Designing a minibinder against the lambda side tail fibre

The binder covers a surface made largely of β-strands on side tail fibre-repeat-2 of Stf, from bacteriophage lambda. The site takes in the target's N-terminal strand, several other strands rich in small and aliphatic residues, and a glycine-rich loop.

Target sequence: MAFKSLATPNIGTSGSPTAVTPTVSSGNTATLIGLSLANTTSANITVSAKLAKSGGTSAFLVKDATILPGGALVIVGGDQKVVLEAGDSVTSYASASNSADAVVSYLS

The binder has 79 residues, arranged as a short strand followed by four helices.

Starting binder: DQVLIEATPEHLERMLRLAKEDGVPEIALRYLRRLIEAMKRGSEEAAAKHGAHFQREMTPGSDRKERRFMRLFQEAMEQ

Folding the sequences together gives this model.
Amino acid sequence: MAFKSLATPNIGTSGSPTAVTPTVSSGNTATLIGLSLANTTSANITVSAKLAKSGGTSAFLVKDATILPGGALVIVGGDQKVVLEAGDSVTSYASASNSADAVVSYLS
Amino acid sequence: DQVLIEATPEHLERMLRLAKEDGVPEIALRYLRRLIEAMKRGSEEAAAKHGAHFQREMTPGSDRKERRFMRLFQEAMEQ
């Protein structure tokens, strides 16, 4: 097995949310063990992340959460895990373009 | 734009050495060792647990630890 990290720089804004998780193929799962969003600017920003299930159901993991300059928000970490099935994803957006990077860690 | 990094136990052992040299706190090093051990024995459950704890300890709060994590990770992959 391998420890995997998917880094997504410069996530989009609310009109152009970015998928920050790997594609999960049919018959497989991905267990997310880390998800963080980092503010790369000198200003306050807000970030949002939404779990989208392939069946059309979605829910915000966090919505419009403030990140101070140089700070980060941990959405998945420690004992907290999110399981993605085929077609599921996490999408994320920030209040300004070029303001936040996402890092996801998982095993497969 | 996305960058995927896949690390074997061997890559993570290199990361452990680099992290020690960089002064990473012992708590994070302990979780990384446990992650490596769990991966070597094939325990997905233990690897997920220790990996999640390792990631949390390396993720920045009010400081910029995330850039440190990715820098060390990339260095380990390049060796």

All structures and effects described here are computed predictions, and none has been confirmed by experiment. Each candidate is made from the current lead, initially the starting binder, and compared with it.

1. Glu6→Tyr, in the binder's strand, makes predicted affinity fall sharply. The glutamate lies against target Lys4, whereas the tyrosine candidate cannot be placed reliably on the target. An acidic side chain probably suits the neighbouring lysine better than a bulky, neutral ring does.

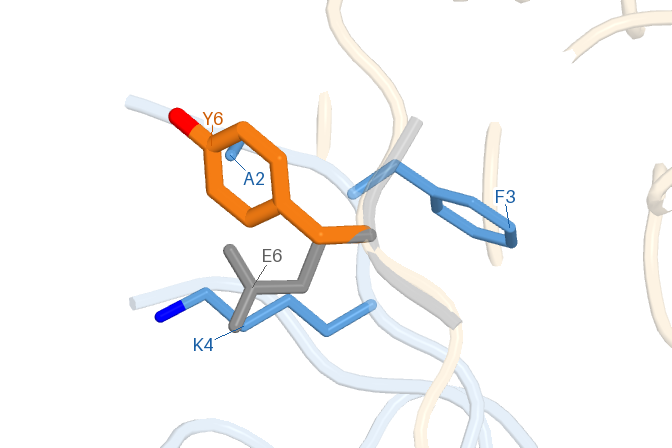
Glu6→Tyr beside target Ala2, Phe3 and Lys4, with the old side chain in gray, the new one in orange and target residues in blue. Throughout, dashed lines are the polar contacts of just the one model drawn; the text counts only contacts that most of the models share.

2. With Gln2→Leu, in the loop before the strand, computed binding goes down. The glutamine rests on target Leu6 and Thr8 and hydrogen bonds to Thr8 and the backbone of Ala19. A leucine side chain cannot make those bonds, which may be why its bound position is uncertain.

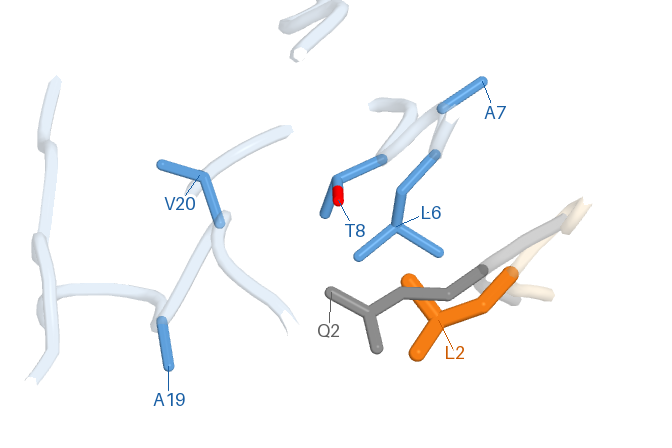
Gln2→Leu with target Leu6, Thr8 and Ala19.

3. Met39→Val, in helix 2, has a strongly negative predicted effect. Methionine reaches across target Met1, Ala2 and Phe3, and no dependable complex emerges with valine. The shorter, β-branched side chain probably cannot span this patch, and it is also less suited to a helix.

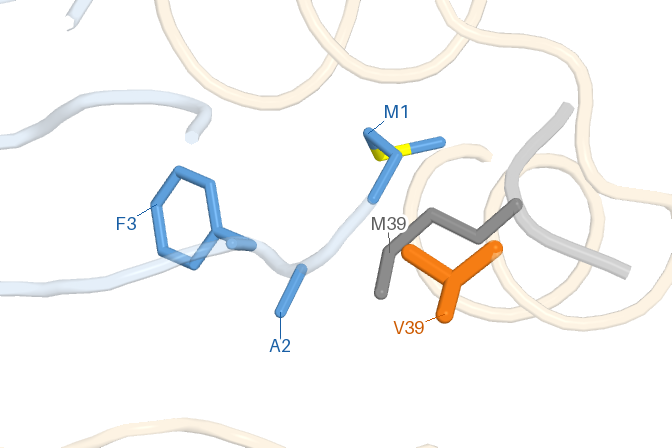
Met39→Val with target Met1, Ala2 and Phe3.

4. Val3→Leu, in the strand, leaves predicted affinity about the same. Either residue makes a backbone hydrogen bond with target Ala7, so the side chain seems to matter little. Some distant contacts form and others break, with no net benefit, and valine is retained.

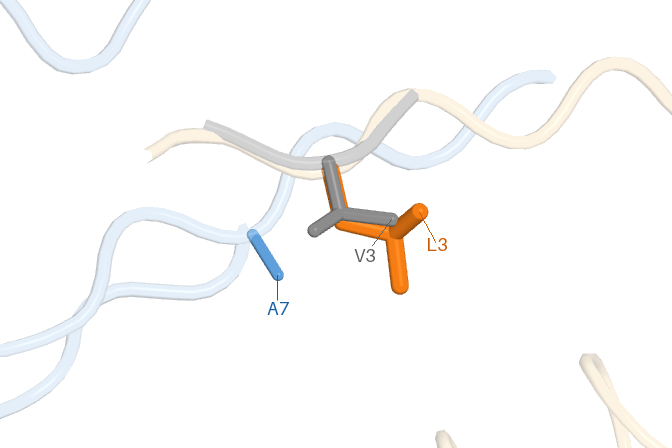
Val3→Leu with target Ala7.

5. After Ala7→Leu, further along the strand, predicted affinity decreases. Alanine pairs its backbone with that of target Phe3, while the leucine candidate has no well-defined binding mode. A larger side chain may crowd this end of the paired strands.

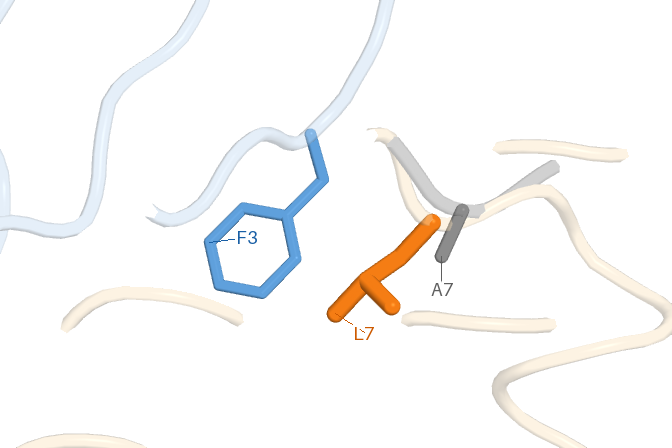
Ala7→Leu with target Phe3.

6. Ala7→Lys, at the same position, sends computed binding far down. The model again fails to settle on a complex, so the backbone bond to target Phe3 is no longer assured. Taken with leucine, this suggests limited room, with the charge perhaps adding a further cost.

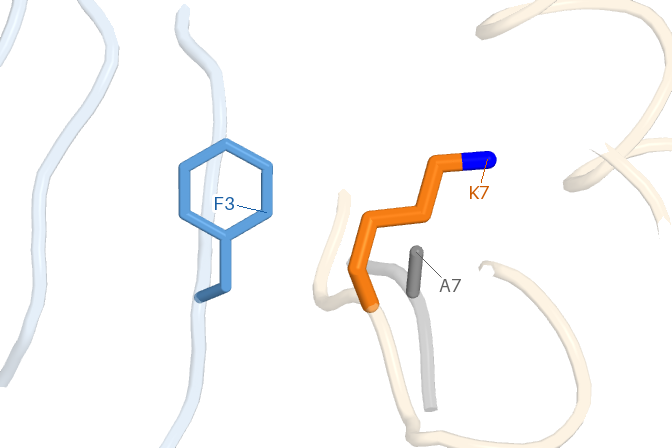
Ala7→Lys with target Phe3.

7. For Leu35→Glu, in helix 2, the predicted effect is large and negative. Leucine is one of several hydrophobic binder residues gathered around target Phe3. The glutamate candidate gives no trustworthy placement, plausibly because burying a carboxylate among those side chains is costly.

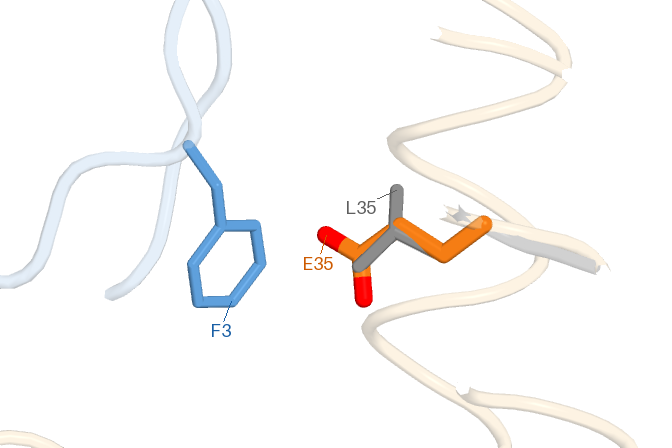
Leu35→Glu, overlaid on the earlier design's pose, with target Phe3.

8. With Glu66→Met, in helix 4, predicted affinity rises sharply. Glutamate only grazes target Ala38, but methionine settles against Ser36, Leu37, Ala38, Asp101, Ala102 and Val103. The gain likely comes from covering this largely nonpolar patch and removing a negative charge near target Asp101. Elsewhere, binder Thr59 trades contact with target Val74 for a hydrogen bond to Ser36. This candidate becomes the current lead.

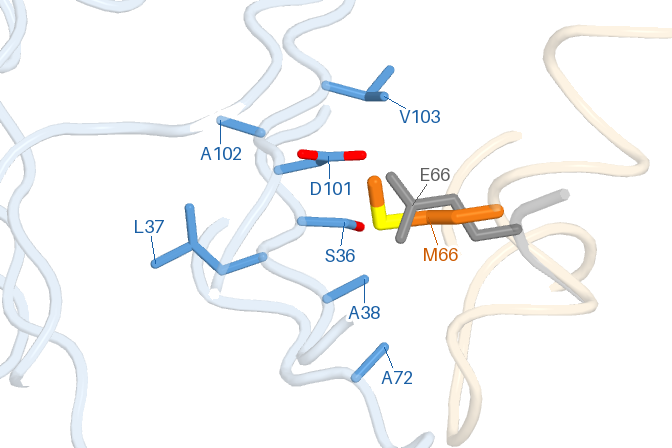
Glu66→Met with target Ser36, Ala38, Asp101 and Val103.

9. Ala52→Gly, in helix 3, has a positive predicted effect. Alanine's packing against target Ile33 and Gly78 disappears, while the backbone hydrogen bond to Gly78 remains. Lost packing does not explain a gain, though removing the methyl may let the helix sit more comfortably against the target loop. A close approach of like charges, binder Asp63 and target Asp101, also goes away. Gly52 joins Met66 in the current lead.

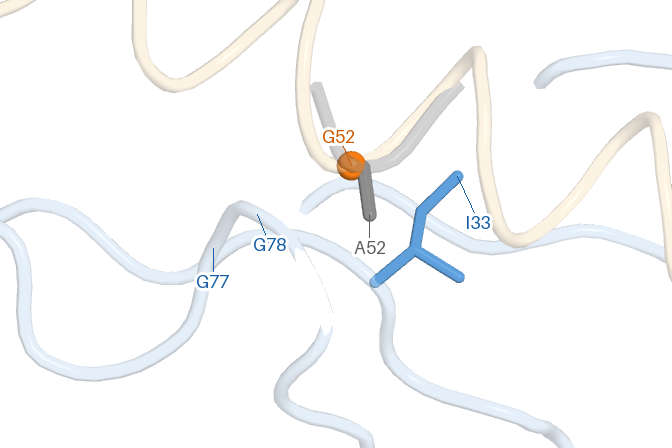
Ala52→Gly with target Ile33, Gly77 and Gly78.

10. Phe73→Tyr, in helix 4, brings computed binding down. Both rings lie against target Phe3 and Ser5, and tyrosine adds a hydrogen bond to the Phe3 backbone. The contacts alone do not account for the loss, but stripping water from the hydroxyl may cost more than the bond returns.

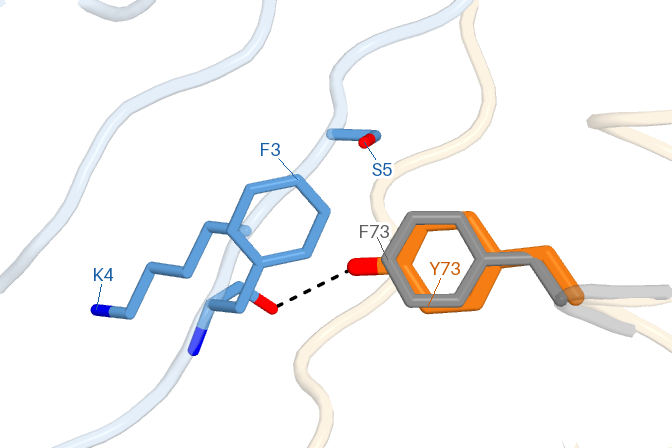
Phe73→Tyr with target Phe3, Lys4 and Ser5.

11. When Gly42→Ile is made in the loop between helices 2 and 3, predicted affinity falls steeply. Glycine has only a glancing contact with target Met1, and the isoleucine candidate cannot be positioned with confidence. With so little contact to lose, the cause may be that the turn needs glycine's flexibility or small size.

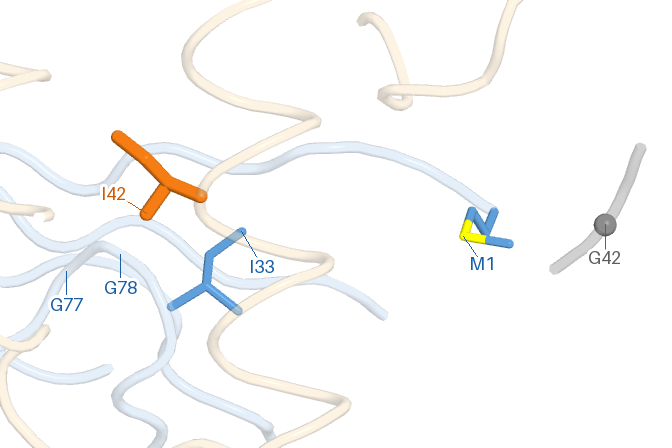
Gly42→Ile, overlaid on the earlier design's pose, with target Met1, Ile33, Gly77 and Gly78.

12. Gly52→Asn, in helix 3, greatly decreases predicted affinity. Asparagine touches target Ile33 and Gly77 and hydrogen bonds to the backbones of Ile33 and Gly78. However, the main-chain bond to Gly78 is lost, as is one between binder Gly61 and target Ala72. The order of glycine, then alanine, then asparagine suggests that bulk here hinders a close fit, even when it adds contacts.

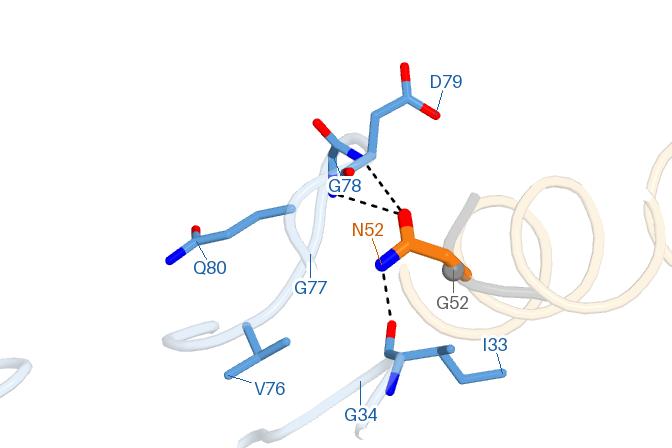
Gly52→Asn with target Ile33, Gly77 and Gly78.

13. The neighbouring change Gly51→Gln has a strongly negative predicted effect. This glycine just brushes target Phe3 and Ile33, and glutamine leaves the complex poorly defined. This face of helix 3 probably runs too close to the target to admit a long side chain.

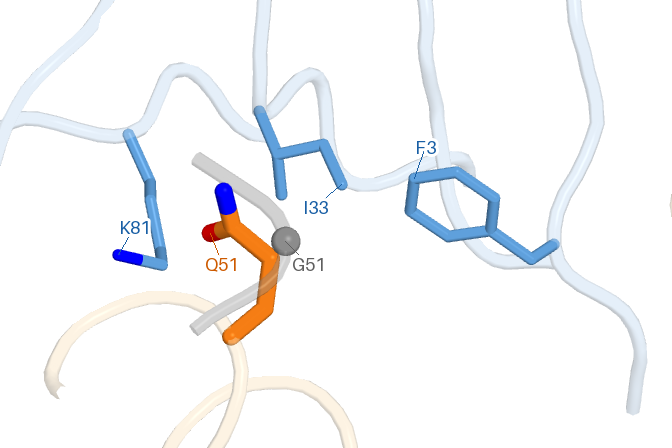
Gly51→Gln with target Phe3, Ile33 and Lys81.

14. With Gln2→Met, near the binder's N-terminus, computed binding goes down markedly. No reliable arrangement replaces the one in which glutamine bonds to target Thr8 and Ala19. Methionine has similar reach but, like leucine, lacks the amide, which points to hydrogen bonding as the job of this position.

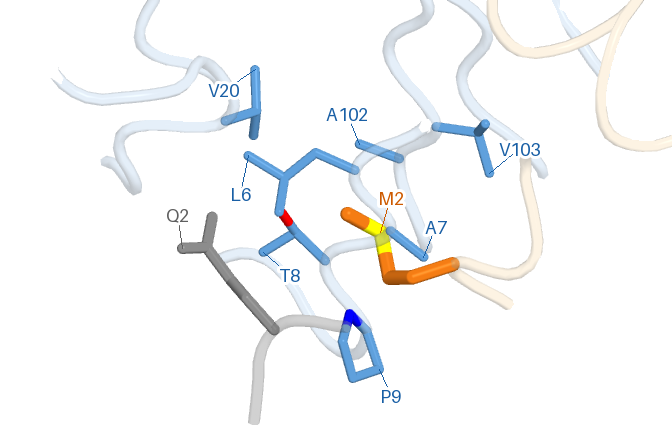
Gln2→Met, overlaid on the earlier design's pose, with target Leu6, Thr8, Pro9 and Val20.

15. Arg67→Asn, in helix 4, produces a large fall in predicted affinity. Arginine forms a salt bridge with target Asp101, whereas the shorter, neutral asparagine keeps no consistent contact. Nearby contacts also rearrange, and binder Thr59 and Gly61 lose their hydrogen bonds to target Ser36 and Ala72. The charge pair may therefore help hold the preceding loop in place as well.

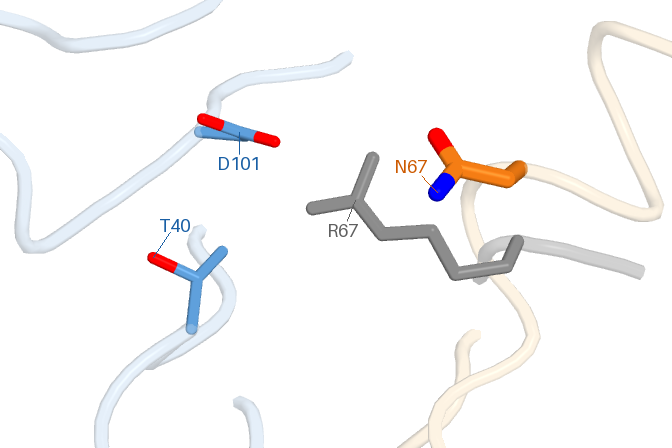
Arg67→Asn with target Thr40 and Asp101.

16. After Gln55→His, in helix 3, predicted affinity increases greatly. Glutamine lies over target Gly34 and hydrogen bonds to Ser105. Histidine keeps both interactions, extends the packing to Leu35, Val103 and Ser105, and adds hydrogen bonds to Ser36 and the Leu35 backbone. A flat ring with two polar nitrogens seems well matched to a surface of glycine and serines. Binder His53, Arg56 and Met66 also gain contacts, and this candidate becomes the current lead.

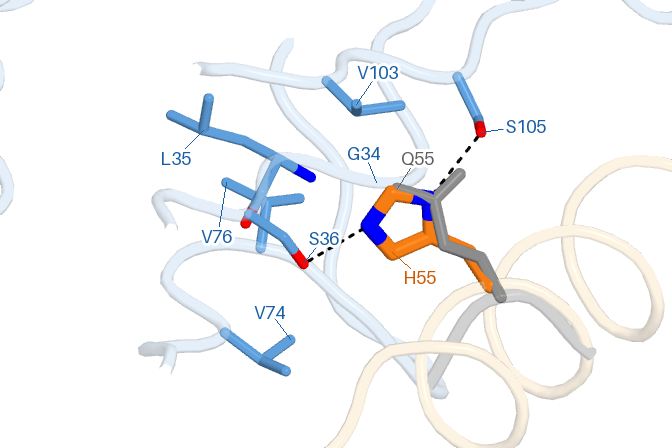
Gln55→His with target Gly34, Leu35, Ser36, Val103 and Ser105.

17. For Ala48→Ile, earlier in helix 3, the predicted effect is neutral. Alanine touches target Lys81, while isoleucine instead meets Thr31, Ile33 and Leu107. The broader hydrophobic contact brings no evident advantage, so alanine stays.

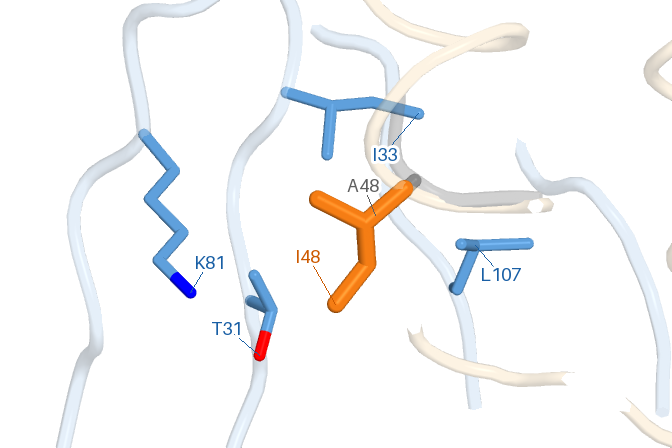
Ala48→Ile with target Thr31, Ile33, Lys81 and Leu107.

18. Glu44→Lys, near the start of helix 3, leaves computed binding essentially unchanged. Glutamate skims target Met1 and Leu107, and lysine rests against Met1. Tolerance of a reversed charge suggests a peripheral, solvent-exposed position. The change is not carried forward.

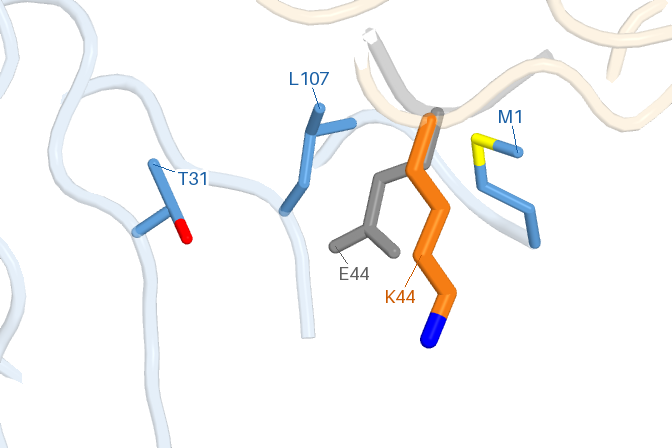
Glu44→Lys with target Met1, Thr31 and Leu107.

The best design overall is candidate 16, which carries Ala52→Gly + Gln55→His + Glu66→Met. Its predicted affinity is far above that of the starting binder, and its interface is modelled with confidence.

Final binder: DQVLIEATPEHLERMLRLAKEDGVPEIALRYLRRLIEAMKRGSEEAAAKHGGHFHREMTPGSDRKMRRFMRLFQEAMEQ

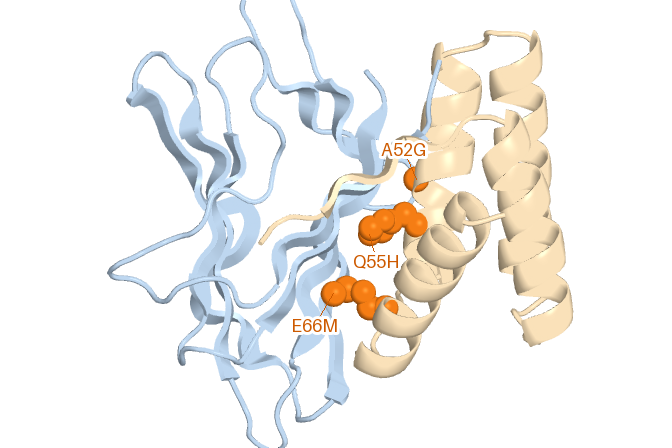
The final complex, with the target in pale blue, the binder in pale orange and the side chains that differ from the start as orange spheres.

Against this target, the predictions favor a binder that pairs a strand with the target's N-terminal strand, through the backbones of binder residues 3, 5 and 7. Along that edge they prefer a hydrogen-bonding glutamine at 2, glutamate at 6 beside target Lys4, and a small alanine at 7. Target Phe3 is best served by nonpolar neighbours, including binder Leu35, the long Met39 and Phe73.

Across the other target strands, the predictions favor histidine at binder position 55, where it both packs and hydrogen bonds, a flexible hydrophobic methionine at 66, and arginine at 67 within reach of target Asp101. Glycine is preferred at binder positions 51 and 52, where helix 3 meets the target, and in the loop at 42. Positions 3, 44 and 48 tolerate the changes tried. For predicted affinity, the things to avoid are bulk at 7, 42, 51 or 52, added polarity or shortened reach around target Phe3, and loss of the amide at 2 or the charges at 6 and 67.